# Reading the interface between a minibinder and a DUF3842 protein

Our target was a DUF3842 family protein from Bacillota, and the sequence shown may be just one domain of it. The site spanned two helical patches and the loops that follow them.

The target sequence: MKVVVIDGQGGRIGKTIIEQIRKKLPLVEIIGVGANSIAASAMLKAGATACASGENAAIYNCSDADVICGALGIAFANSMYGEISPKMARAVSESGAMKLLIPMKNGGIRVLGVEEKAVLLYVEEMVGEIVRLAEQK

The starting minibinder, 66 residues long: SKEEEGKAELEALRAEGVKFNPNMLKNYYAYMKKGEVSPESYKEGSPERRFLEAVAAMGEEAIAQQ

Every structure and every effect on binding here was a computer prediction, with nothing measured.

On the target, the helical stretch around R22, K23 and K24 ran into a loop holding L25, P26, L27 and E29. Nearby, helical L44, K45 and A46 led into G47, A48 and T49. The binder faced this surface with its second and third helices and neighbouring loops. A script chose the edits, and each mutant was made from, and compared with, the best design up to then, which we will call the baseline.

## Helix 2 and its flanking loops

We began with N23V, in the binder's helix 2, where the asparagine lay against target K45. The mutant scored level with the baseline and was not kept. Valine still touched K45, though binder N27 lost its hydrogen bond to the backbone of target A46. Apparently a small nonpolar side chain could do this job too.

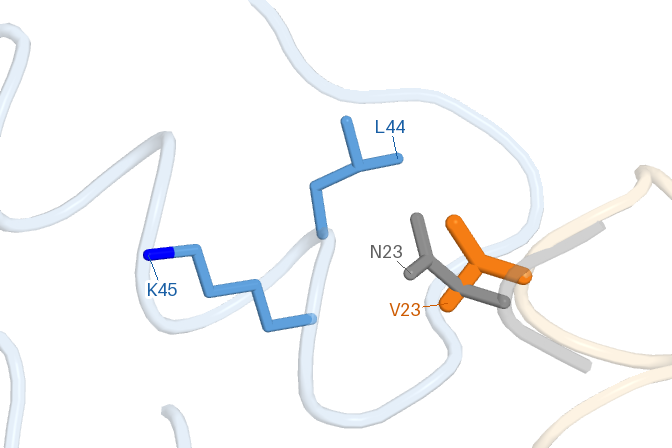
N23V beside target L44 and K45, with the old side chain in gray, the new one in orange and target residues in blue. Only one of the repeated predictions is pictured each time, with dashes for its possible hydrogen bonds; the description keeps to bonds found in a majority of the models.

Next came V37R, at a binder loop valine that rested on target K23. It scored below the baseline. Arginine kept that contact and added a hydrogen bond to the K23 backbone, but binder Y31 and E36 both let go of K23, and binder Y42 lost its bond to the backbone of target K24. A long, positive side chain beside a lysine probably unsettled its neighbours.

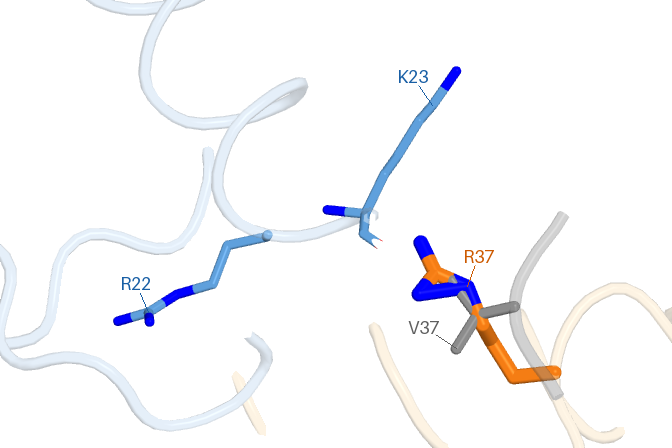
V37R with target R22 and K23.

N21I replaced a binder loop asparagine that hydrogen-bonded to the backbone of target A48 and T49. This mutant scored far below the baseline. It could not be placed on the target with confidence, so we had no new contacts to read. Isoleucine has no polar side-chain group to offer a backbone, which was a likely cause.

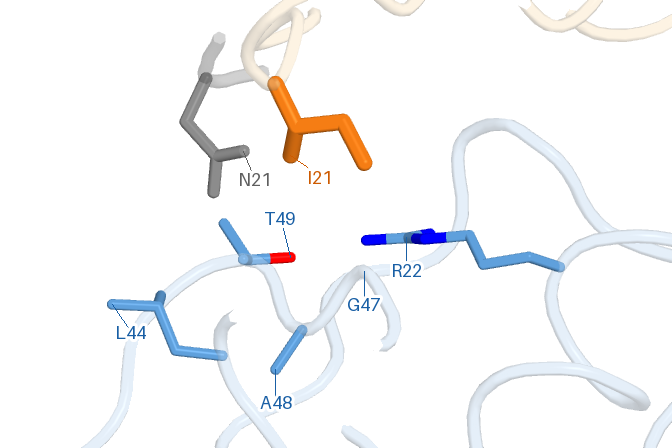
N21I with target R22, L44, G47, A48 and T49.

## Helix 3 at the target's proline loop

In the binder's helix 3, F51M changed a phenylalanine that sat against target L27. The score rose above the baseline, and this mutant became the new one. Methionine stayed on L27, and binder F20 now reached that leucine too. The edit kept the contact hydrophobic, and may have let the surrounding side chains settle more comfortably.

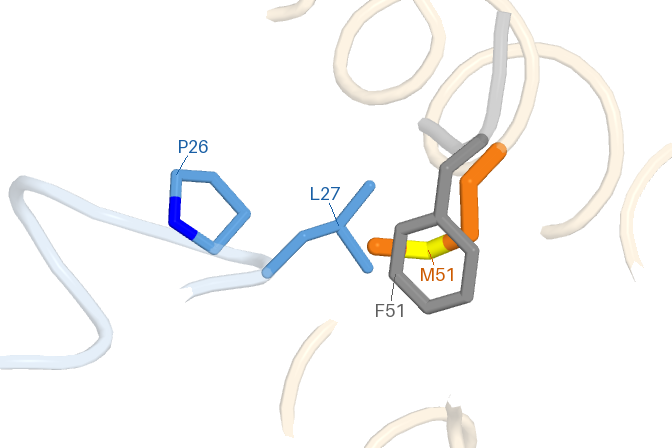
F51M with target P26 and L27.

On the same helix, E48R reversed the charge of a glutamate that leaned on target P26 and L27. It fell far below the baseline. Arginine touched the same residues, so the contacts did not explain the drop. One possibility was that positive charge suited a site rich in lysine and arginine poorly.

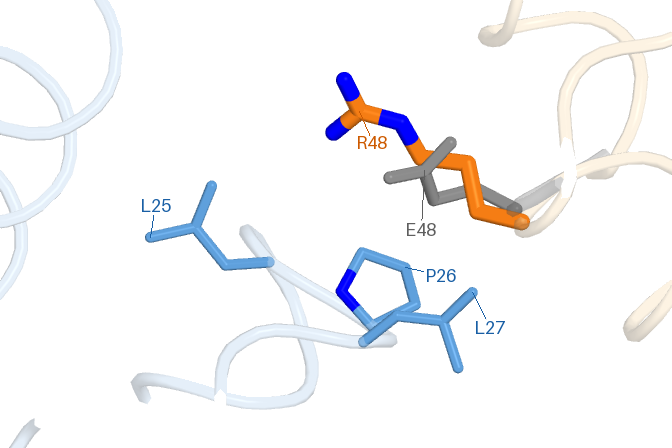
E48R with target L25, P26 and L27.

## The middle of the site and the lysine at its edge

M24A shortened a methionine in the binder's helix 2 that lay across target R22 and G47. The result was a score far below the baseline. Alanine only grazed G47. Binder N21 traded its backbone bond with target T49 for one with target L44, binder Y28 lost its bond to target R22, and binder M51 came off target L27. Methionine seemed to have filled the space between the two target patches, holding much of the interface in register.

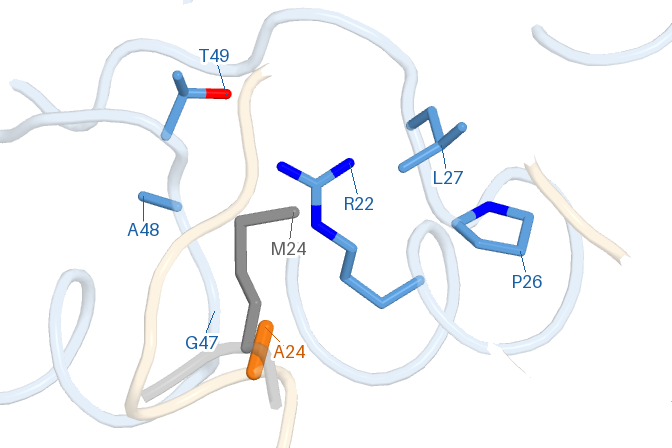
M24A with target R22, P26, L27, G47, A48 and T49.

With E36F we came to a binder loop glutamate that formed a salt bridge with target K23. The mutant scored below the baseline. Phenylalanine lay against the lysine, with the charge pairing gone. Was the trouble the lost charge, or a bulky, greasy ring in a polar spot?

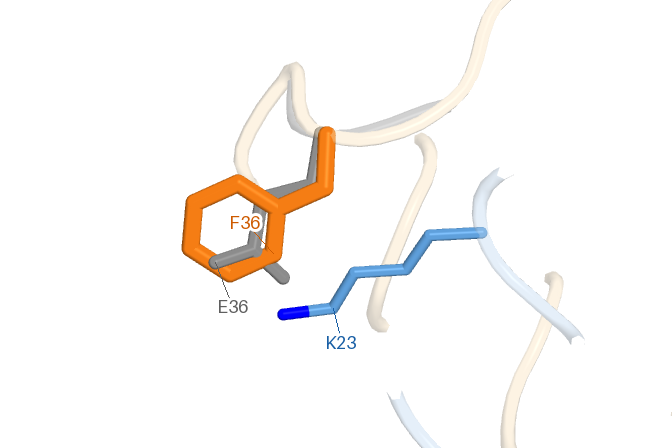
E36F with target K23.

E36Q put a neutral amide in place of that same salt-bridging glutamate. It scored about even with the baseline, which we kept. Glutamine hardly reached target K23, so the salt bridge appeared dispensable. Taken together, the two edits suggested that the ring had been the problem, and that a polar side chain was enough.

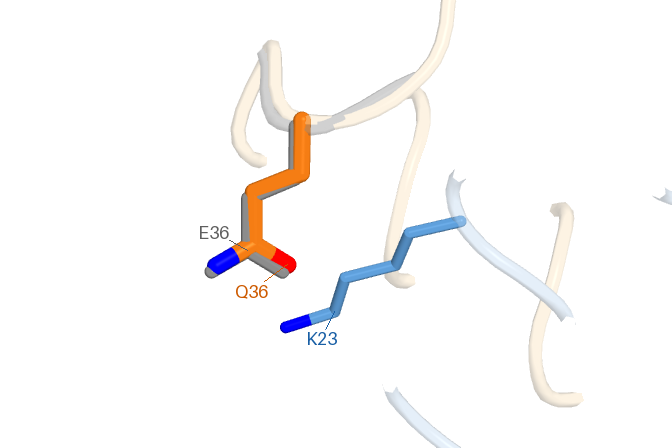
E36Q with target K23.

N21G removed the side chain of the binder asparagine bonded to the backbone of target A48 and T49. Its score landed far below the baseline. Glycine scarcely touched either residue. Binder P22 and N23 made new contacts with target L44, while binder N27 lost its bond to target A46. Since both a bulky replacement and a tiny one had fared badly, the asparagine's hydrogen bonding probably mattered more than its size.

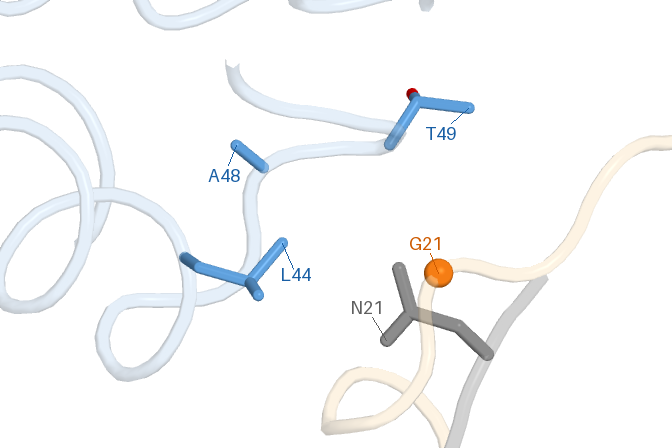
N21G with target L44, A48 and T49.

Back on the binder's helix 2, Y28H changed a tyrosine that pressed against target R22 and P26 and hydrogen-bonded to the backbone of both. This one scored far above the baseline and replaced it, carrying F51M along. Histidine kept the packing and the bond to R22 but gave up the bond to P26, while binder N23 gained one to the backbone of target L44. The smaller ring may have let the helix seat better. Notice that an edit could lose a hydrogen bond and still come out well ahead.

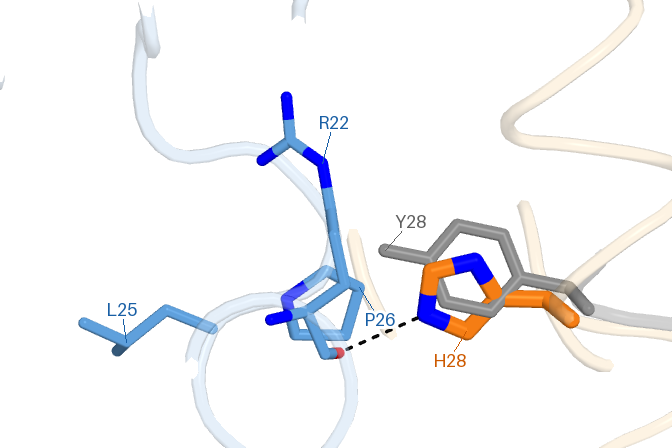
Y28H with target R22, L25 and P26.

## Around target P26 and L27

M51Y revisited the helix 3 position where the binder's methionine touched target L27. The mutant scored above the baseline and took over, with H28 retained. Tyrosine covered both P26 and L27 of the target. Binder L52 came onto target P26 and binder K19 onto target T49, while binder F20 and E48 left target L27. Broader coverage of this nonpolar patch was a plausible reason. A ring alone could not explain it, since methionine had beaten phenylalanine; the hydroxyl, or the histidine now at binder position 28, may have made the difference.

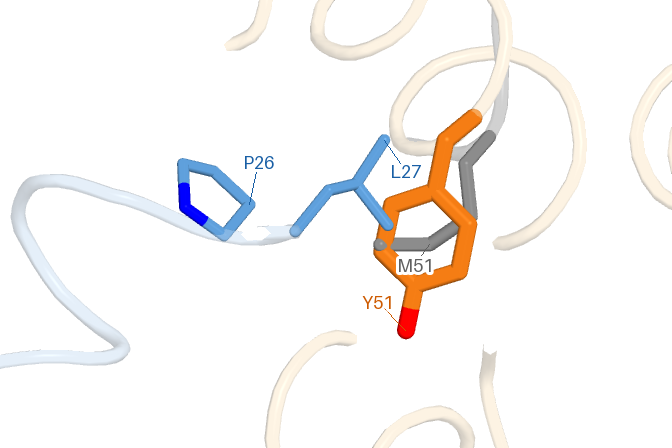
M51Y with target P26 and L27.

E48W placed tryptophan where the binder's glutamate now rested only on target P26. It came in below the baseline. The new ring spread over target L25, P26 and L27, so more contact did not mean a better design. Like arginine before it, tryptophan added bulk and removed a negative charge, and either change could have been responsible.

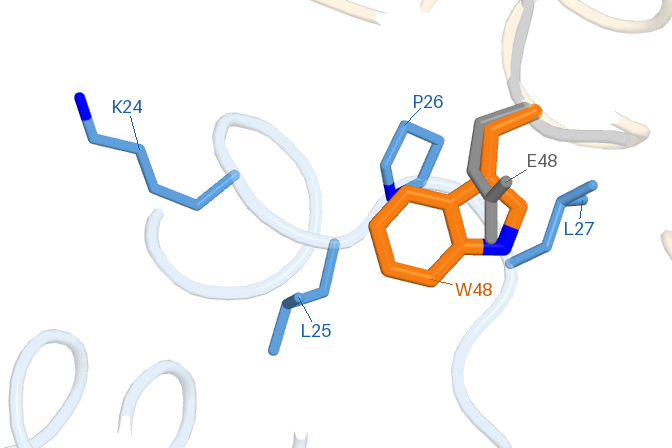
E48W with target K24, L25, P26 and L27.

P47F altered a proline in the binder's helix 3 that just brushed target L27. The score was essentially unchanged, and the baseline stood. Phenylalanine made equally little contact, which suggested that this position lay too far out for a larger side chain to help.

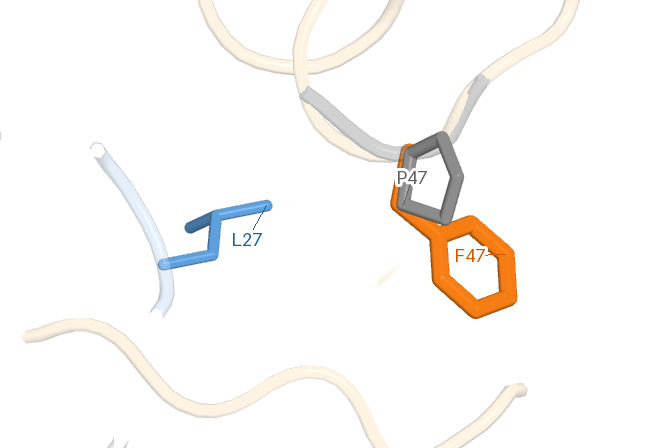
P47F with target L27.

In a binder loop, V18Q swapped out a valine lying against target L27. The mutant scored on a par with the baseline and was set aside. Glutamine held the contact, and binder F20 returned to the leucine. This was probably a rim position, where a polar side chain could offer its carbons to the target and its tip to water.

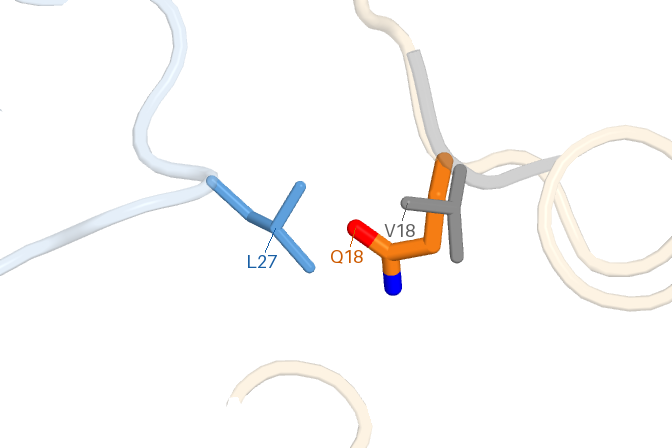
V18Q with target L27.

L52P edited the helix 3 leucine that the binder laid on target P26. The score dropped far below the baseline. Proline made no lasting contact with the target; binder H28 lost both its packing and its bond with target R22, and binder K19 left target T49. Proline lacks the backbone NH that a helix relies on, so a distorted helix may have mattered as much as the missing leucine.

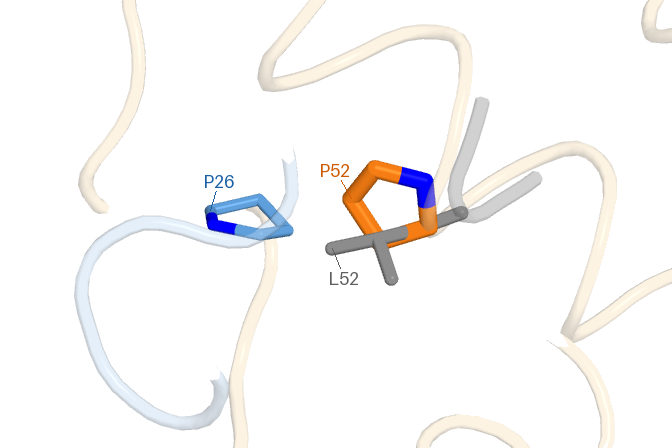
L52P with target P26.

Y51D put aspartate in place of the binder tyrosine covering target P26 and L27. It scored far below the baseline. The prediction gave no reliable binding arrangement. Phenylalanine, methionine and tyrosine had all offered a sizeable nonpolar surface here, which a short, charged side chain presumably could not supply.

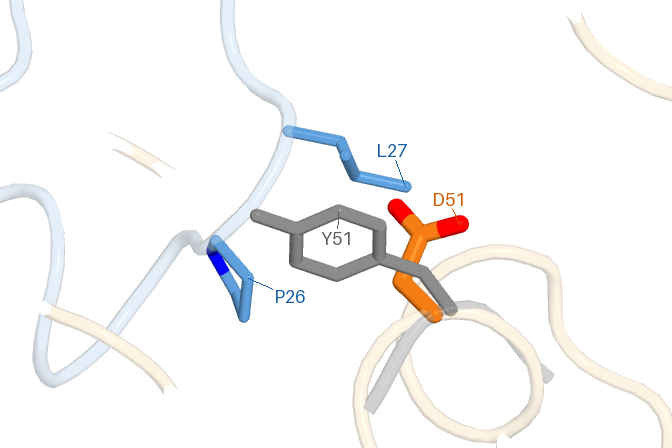
Y51D, laid onto the earlier design's pose, with target P26 and L27.

## Helix 2 beside target K23

Y31K changed a tyrosine in the binder's helix 2 that rested on target K23. This mutant scored below the baseline. The new lysine still touched K23, but binder L52 slipped off target P26. As with V37R, positive charge beside the target's lysine was a likely liability, though losing the flat ring could also have contributed.

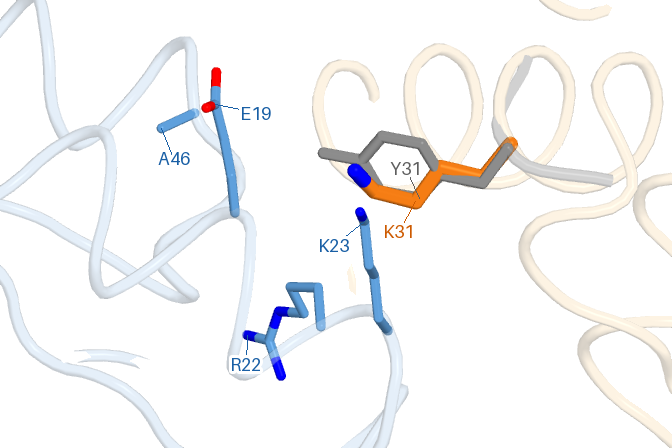
Y31K with target E19, R22, K23 and A46.

## What this target asked of a binder

The best design overall was the start with Y28H+F51Y, the tyrosine having arrived by way of methionine. It scored far above the starting design, and its interface was predicted with confidence.

The final sequence: SKEEEGKAELEALRAEGVKFNPNMLKNHYAYMKKGEVSPESYKEGSPERRYLEAVAAMGEEAIAQQ

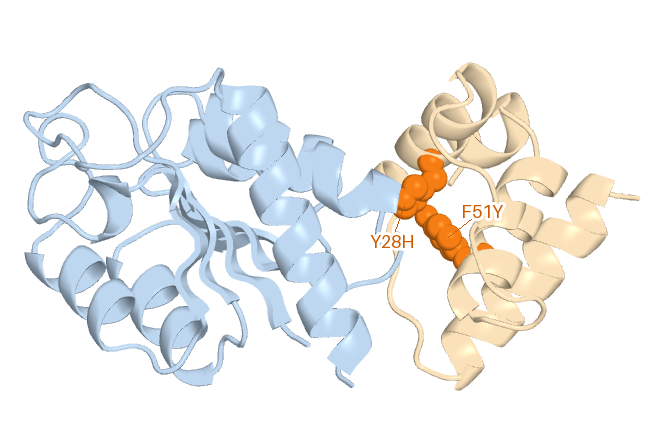
The whole final complex, with the target in pale blue, the binder in pale orange and the side chains that differ from the start as orange spheres.

The predictions favored a binder that paired with the target's exposed backbone and covered its small nonpolar patch. In the middle, that meant asparagine at binder position 21 for the backbone of target A48 and T49, a long hydrophobic side chain such as methionine at 24 across target R22 and G47, and a compact, hydrogen-bonding histidine at 28 against target R22 and P26. Over target P26 and L27, they favored a large, mostly nonpolar residue at binder position 51, with tyrosine the best tried, supported by leucine at 52 and glutamate at 48. Binder positions 18, 23 and 47 tolerated the replacements tried, and 36 accepted a polar residue with or without charge.

The changes to avoid, by the same predictions, were positive charge at binder positions 31, 37 and 48, large rings at 36 and 48, aspartate at 51, proline at 52, shrinking 24, and giving up the amide at 21.